User: The site on RelG, a toxin from Mycobacterium tuberculosis, mixes nonpolar helical surface with charged side chains. How can an antibody Fv cover the first without leaving the second short of partners?

Target sequence: MPYTVRFTTTARRDLHKLPPRILAAVVEFAFGDLSREPLRVGKPLRRELAGTFSARRGTYRLLYRIDDEHTTVVILRVDHRADIYRR

Starting Fv: VH: EVQLVQSGAEVKKPGSSVKVSCKASGGNFRHYTFSWVRQAPGQGLEWMGVIIPIYDYTNYAQKFQGRVTITADESTSTAYMELSSLRSEDTAVYYCARLGGGVPAFAYWGQGTLVTVSS VL: NFMLTQPHSVSESPGKTVTISCTRSSGSIGRSAVQWYQQRPGSAPTTVIYEDSKRPSGVPDRFSGSIDSSSNSASLTISGLKTEDEADYYCQSYDLDNDVDVFGGGTKLTVL

Computed backbone of the complex, before any changes:
């Protein structure tokens, strides 16, 4: 059963800063694979960020937590690295 | 699996309009992003524009600005592209395409719709 | 806006290796991900490379993609050429400044 996906106020602000193509990709991922398999598509973070997950796709990253009690993924941040040299 | 099924071929007169449909199956339509790409006979792929329905966003290539309108209807899971003031140079196969897997790449393509503009 | 320039055609014999270039006219090639599409006659395009070098499921590993920042270009390399590889190939990238998609002019690959 897919998880409900929710964006925090901060994450919604992050979305508004994205180029439209990246916004489109984030929406497809969040409501697709992330919603279906939130433990598989990301990696748990450690130390002061313990309890959260990071999922990377191309030039963007989502930071999220999983609320199993309510079957909900809460997206905390959306980062995009438009100018990172890949070579 | 997501499939994109387009409307059938059309023959149009110069000066008229055409509206091509692209029905998406198997998914949550409001979260899909649809682009339209055309290909004139013997020519390359030419991007026309995009719609992101959940954010009510459209953008068009400058060449088509003012002649193209891209829309989406969630109730029928269908995206549309309308091109007006047709001329013979608009004879082409028109494709709809969709992102997939959360990457900025066209993973799913419709079968194409041939639009022939002749007098 | 930038342009993506591809050779008009390339040819090579079965079993050999071919490389198709895609040169970006302005701004860095690394600014946005490069995709490669294969189009056989009468068919819709299909993705063979996304995000510079990744293959979708079902695409043979003899297809590879790379970026060369010094020449400001992307390359599609097909090794072990087969007759079924004969197709048109298009590179594509996103123009982040104008929010449009840009396709290369396409390359016809002939397998002799």
């Amino acid at each position: 059963m897919p998880y409900t996906v929710r964006f925090t106020t901060t994450a919604r602000r992050d979305l508004h800063k994205l180029p439209p193509r990246i916004l489109a990709a984030v929406v497809e991922f969040a409501f697709g694979d992330l919603s279906r398999e939130p433990l598989r598509v990301g990696k748990p973070l450690r130390r002061e960020l313990a309890g959260t997950f990071s999922a990377r796709r191309g030039t963007y990253r989502l930071l999220y937590r999983i609320d199993d009690e309510h079957t909900t993924v809460v997206i905390l941040r959306v980062d995009h690295r438009a100018d990172i040299y890949r070579r | 699996e997501v499939q994109l099924v387009q409307s059938g071929a059309e023959v149009k007169k110069p000066g008229s309009s055409v509206k091509v449909s692209c029905k998406a199956s198997g998914g949550n339509f409001r979260h899909y992003t649809f682009s339209w790409v055309r290909q004139a006979p013997g020519q390359g792929l030419e991007w026309m524009g995009v719609i992101i329905p959940i954010y009510d966003y459209t953008n068009y290539a400058q060449k088509f600005q003012g002649r193209v309108t891209i829309t989406a209807d969630e109730s029928t899971s269908t995206a549309y592209m309308e091109l007006s003031s047709l001329r013979s140079e608009d004879t082409a196969v028109y494709y709809c395409a969709r992102l997939g897997g959360g990457v900025p790449a066209f993973a799913y393509w419709g079968q194409g719709t041939l639009v022939t503009v002749s007098s | 806006n930038f342009m993506l320039t591809q050779p008009h055609s390339v040819s090579e014999s079965p079993g050999k290796t071919v490389t198709i270039s895609c040169t970006r006219s302005s701004g860095s090639i690394g600014r946005s991900a490069v995709q490669w599409y294969q189009q056989r006659p009468g068919s819709a395009p299909t993705t063979v490379i996304y995000e510079d070098s990744k293959r979708p499921s079902g695409v043979p590993d003899r297809f590879s993609g790379s970026i060369d920042s010094s020449s400001n270009s992307a390359s599609l390399t097909i090794s072990g050429l087969k007759t079924e590889d004969e197709a048109d190939y298009y590179c594509q990238s996103y123009d982040l400044d104008n929010d449009v998609d840009v396709f290369g002019g396409g390359t016809k690959l002939t397998v002799l």

Advisor: Comparing variants lets us weigh shape against charge, position by position. All structures and binding effects here are inferred by computation, not observed in experiments. HC and LC mark the binder's heavy and light chains, each numbered sequentially rather than by an antibody scheme.

User: Trial 1 is HC G102D/A105T. The glycine's backbone hydrogen-bonds to target Y60, and the alanine grazes target R21. Report the expected outcome relative to the starting design.

Advisor: Binding is likely to be severely impaired, so the start remains the running best. No reliable binding geometry emerges, leaving no contacts to interpret. Two larger side chains may disturb the third HC loop, but neither edit can be blamed alone.

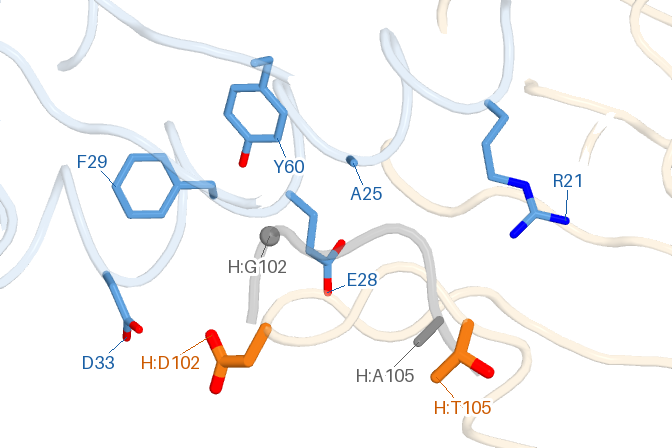
HC G102D/A105T near target R21, E28, D33 and Y60, with old side chains gray, new ones orange and target residues blue. Here and below, any dashes link polar atoms that lie close in one sampled model; a bond that most other predictions lack is treated as absent in the text.

User: Trial 2 is HC Y32F/P104D. The tyrosine brushes target E28, and the proline rests against target R21. Tell me what this does to affinity.

Advisor: It leaves predicted affinity about the same, and the pair is not kept. HC F32 still brushes target E28, while HC D104 only skims target R21, I22 and A25. The new acid forms no salt bridge with the arginine, which may be why it brings no evident benefit.

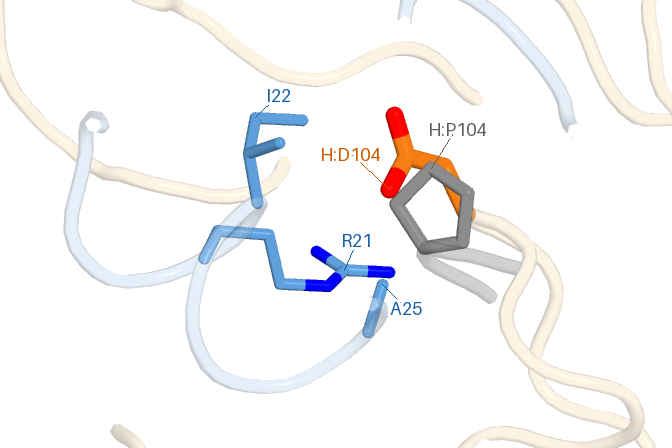
HC P104D beside target R21, I22 and A25.

User: Trial 3 is HC Y32F/LC D101E. The tyrosine lightly contacts target E28, and the aspartate forms a salt bridge with target R21. Does the binder stick better?

Advisor: Yes, predicted binding improves, and this becomes the running best. HC F32 keeps its light contact, while LC E101 retains the salt bridge and also lies against target R21. Glutamate's extra methylene plausibly gives a better fit, although the edits are not tested singly and nearby contacts also change.

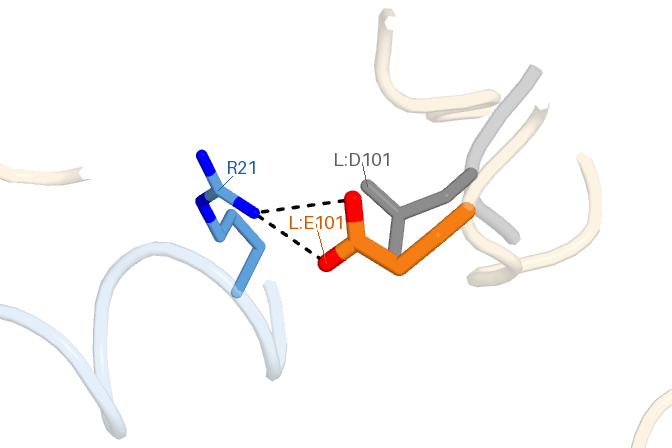
LC D101E beside target R21.

User: Trial 4 is LC E51S/E101I. LC E51 skims target R57 and G58, and LC E101 pairs with target R21. Does this leave binding unchanged?

Advisor: No, modelled binding goes down, and both edits are dropped. Neither new residue holds a steady target contact, and the binder shifts position. Losing the arginine's charge partner is a likely cause, though the serine may contribute.

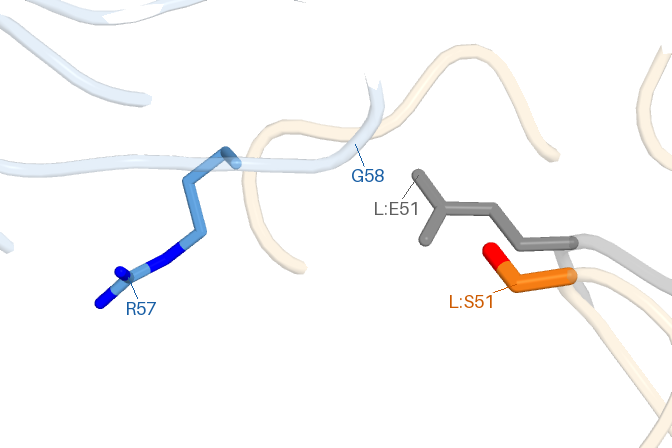
LC E51S with target R57 and G58.

User: Trial 5 is HC L99R. This leucine in the third HC loop sits against target R21, A24 and A25. Say what the edit does to the interaction.

Advisor: It is predicted to loosen it greatly, so the leucine stays. The complex has no dependable arrangement, which makes any explanation tentative. Two alanines offer a charged group little compensation for lost water, and target R21 could repel it.

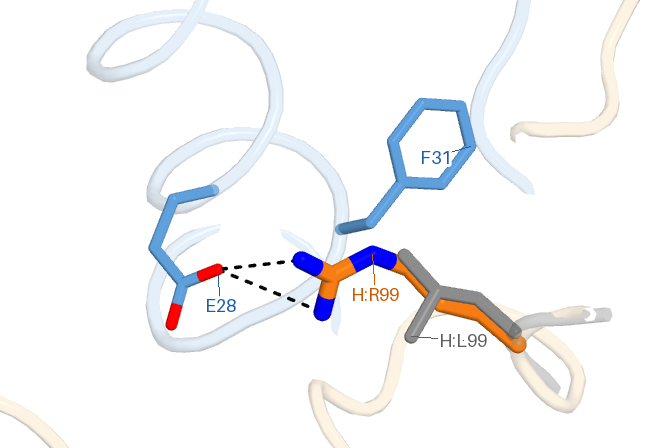
HC L99R with target E28 and F31, the old binder overlaid on the new pose.

User: Trial 6 is HC Y57I, in the second HC loop, where the tyrosine leans on target P20. What is the expected outcome relative to the running best?

Advisor: Binding is likely improved, and the edit carries forward. HC I57 itself only grazes target L23, but HC N59 now meets target P20, and HC T33 settles against target V27 and E28. Removing the bulky ring may let other residues seat more closely.

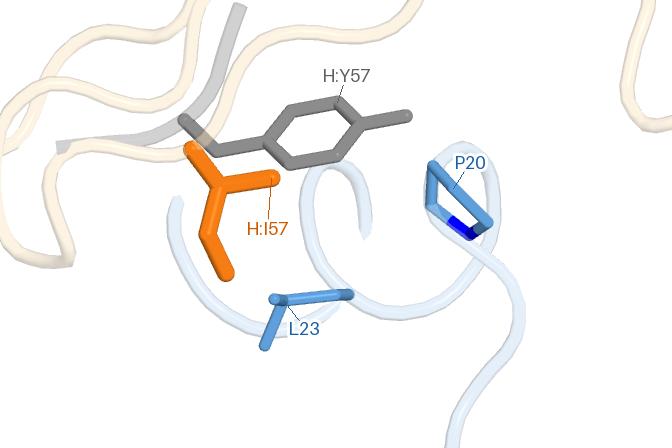
HC Y57I near target P20 and L23.

User: Trial 7 is HC H31Y/G102D. The histidine rests on target F31, and the glycine now lightly contacts target D33. What happens to affinity?

Advisor: Computed affinity is essentially unchanged, so the running best stands. HC Y31 keeps the contact with target F31. HC D102 forms a salt bridge with target R57 but also approaches the negative target D33, so attraction and repulsion may cancel. Aspartate can evidently fit here, suggesting that trial 1 suffers from HC A105T or its different sequence background.

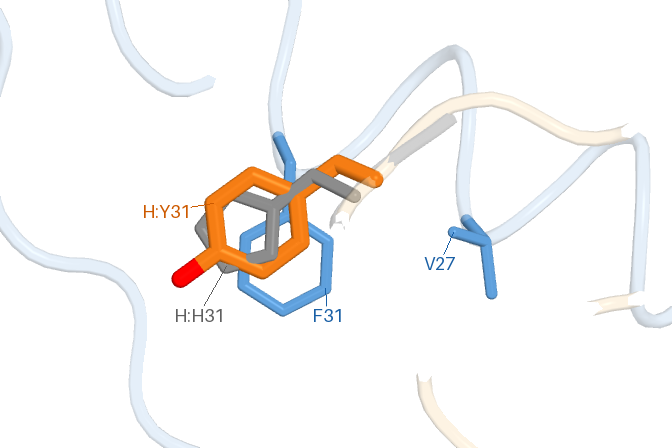
HC H31Y beside target V27 and F31.

User: Trial 8 is HC H31N, replacing that same histidine against target F31. Does it make the binder stick better?

Advisor: No, predicted binding is worse, and the histidine is retained. Asparagine still reaches target F31, but a small amide may match a phenyl ring less well than histidine or tyrosine does. Elsewhere, LC R31 comes near the like charge of target R86, alongside new backbone hydrogen bonds, which complicates that reading.

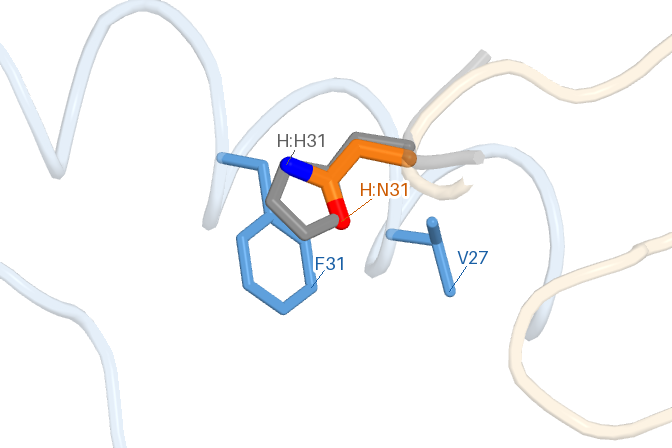
HC H31N beside target V27 and F31.

User: Trial 9 is HC R98N. This arginine, at the base of the third HC loop, forms a salt bridge with target E28. Is binding unchanged?

Advisor: No, modelled binding falls sharply, and the edit is discarded. HC N98 hydrogen-bonds to target E28, but a neutral amide probably cannot replace a countercharge. Several binder contacts with target R21 also disappear, so the cost may spread along the helix.

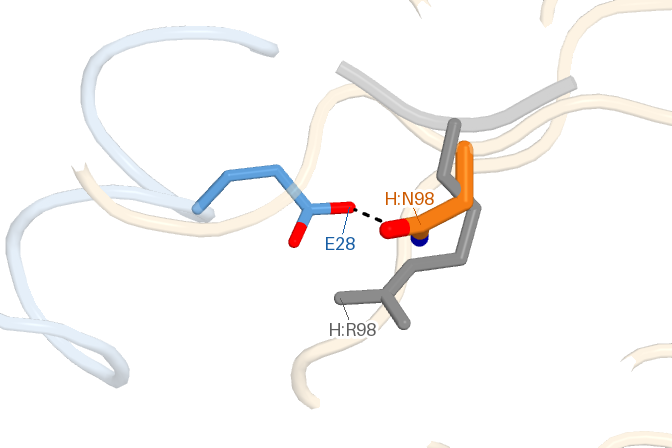
HC R98N with target E28.

User: Trial 10 is HC T33K/LC G30F. The threonine nestles against target A24, V27 and E28, hydrogen-bonding to that glutamate through both backbone and side chain. The glycine brushes target Y85. What does this do to the interaction?

Advisor: It is expected to loosen it greatly, and neither edit is kept. No trustworthy pose is found. Lysine may be too long for the threonine's snug position, but phenylalanine could also distort the first LC loop.

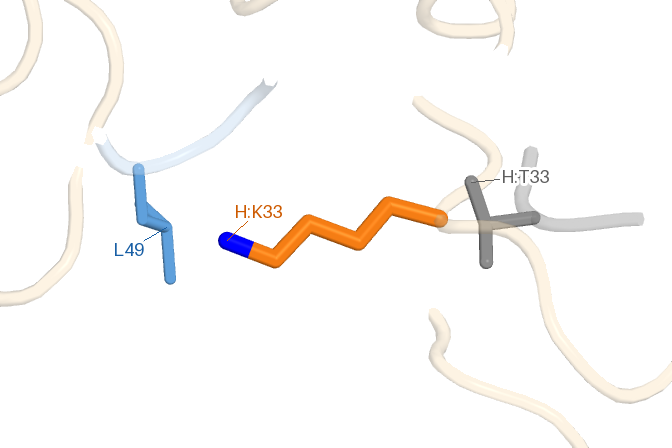
HC T33K with target L49, the old binder overlaid on the new pose.

User: Trial 11 is LC A33P, in the first LC loop, where the alanine contacts target Y85. Report the expected outcome against the running best.

Advisor: Binding is likely improved, making this the new running best. LC P33 touches target G58 as well as Y85, and LC L96 gains contact with target I22. Proline's ring adds nonpolar surface and may steady the loop, apparently outweighing a lost backbone hydrogen bond between HC P104 and target R21.

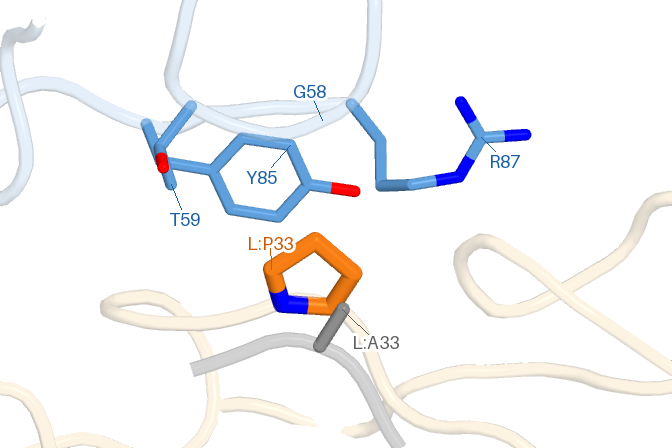
LC A33P among target G58, T59, Y85 and R87.

User: Trial 12 is LC R31I. The arginine makes glancing contacts with target T59, A82 and Y85. Tell me what the edit does to affinity.

Advisor: Predicted affinity stays roughly level, and the edit is not adopted. LC I31 fits against target A82, but LC L96 loses its contacts with target A82 and I22. The gains and losses across the interface seem to balance.

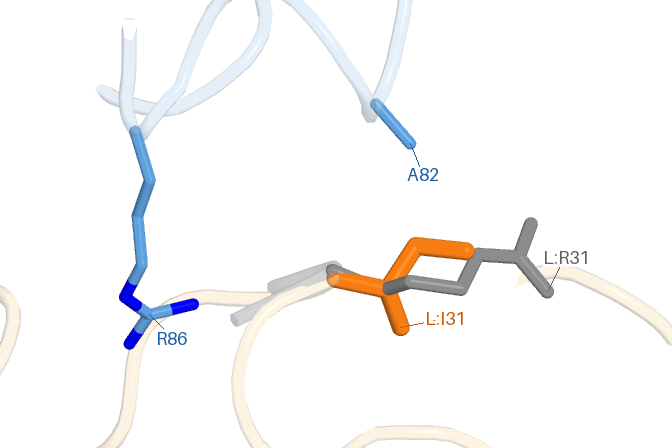
LC R31I near target A82 and R86.

User: Trial 13 is HC H31V, again at the histidine facing target F31. Does valine make the binder stick better?

Advisor: No, computed binding worsens, so the histidine stays. Valine also touches target F31, so contact alone does not explain the drop. Taken with asparagine and tyrosine, it suggests that a flat aromatic ring matters more here than hydrophobicity.

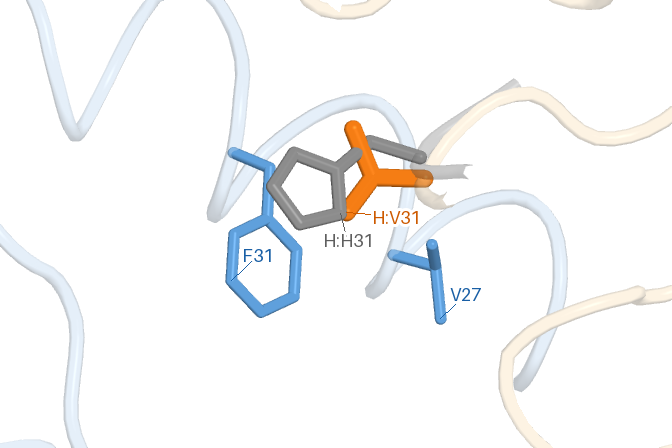
HC H31V beside target V27 and F31.

User: Trial 14 is HC T33S, at the threonine that touches target A24 and V27 and hydrogen-bonds to target E28. Does it leave binding unchanged?

Advisor: No, predicted binding drops steeply, and the threonine is retained. Serine preserves only the backbone hydrogen bond to target E28, losing the close packing and the side-chain bond. Threonine's methyl group probably both fills space against the helix and orients the hydroxyl.

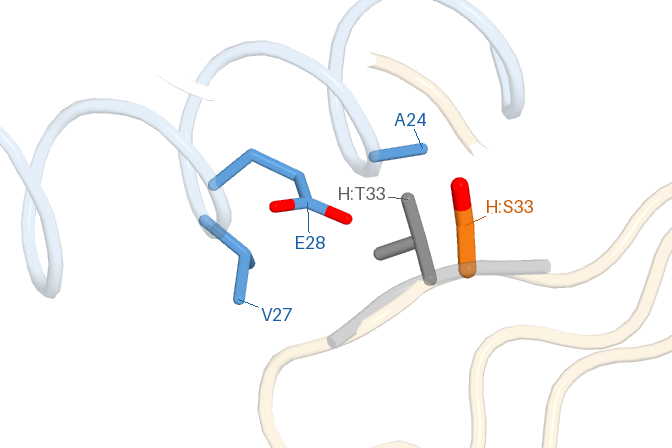
HC T33S with target A24, V27 and E28.

User: Which design is best overall?

Advisor: The design from trial 11, carrying HC Y32F/Y57I and LC A33P/D101E. It is predicted to bind far better than the start, and its interface is modelled with confidence.

Its sequence: VH: EVQLVQSGAEVKKPGSSVKVSCKASGGNFRHFTFSWVRQAPGQGLEWMGVIIPIYDITNYAQKFQGRVTITADESTSTAYMELSSLRSEDTAVYYCARLGGGVPAFAYWGQGTLVTVSS VL: NFMLTQPHSVSESPGKTVTISCTRSSGSIGRSPVQWYQQRPGSAPTTVIYEDSKRPSGVPDRFSGSIDSSSNSASLTISGLKTEDEADYYCQSYDLDNDVEVFGGGTKLTVL

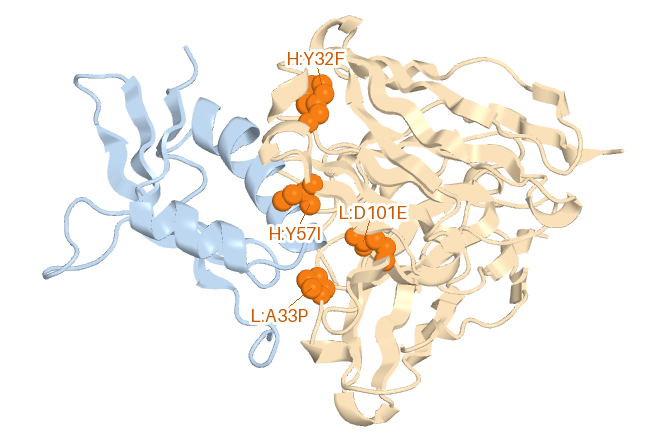
The whole final complex, with the target pale blue, the binder pale orange and side chains that differ from the start as orange spheres.

User: What does this target want from a binder?

Advisor: The predictions favor a countercharge for two residues on the target helix: HC R98 for target E28, and an acid at LC 101 for target R21, with glutamate in the best design. Between them, they favor a close fit over target A24, supplied by nonpolar HC L99 and by HC T33 with both its methyl and its hydroxyl.

Around that core, they favor a ring at HC 31 against target F31, isoleucine over tyrosine at HC 57, and proline at LC 33 against target G58 and Y85. HC I52, I54 and Y55 cover the nonpolar patch around target L23 and V27, though no trial varies them.

The predictions argue against neutralizing either salt bridge, putting a positive charge at HC 99, or trimming HC T33 to serine. Lengthening it to lysine is also suspect. An added acid at HC 102 or 104 shows no predicted benefit in the combinations tried.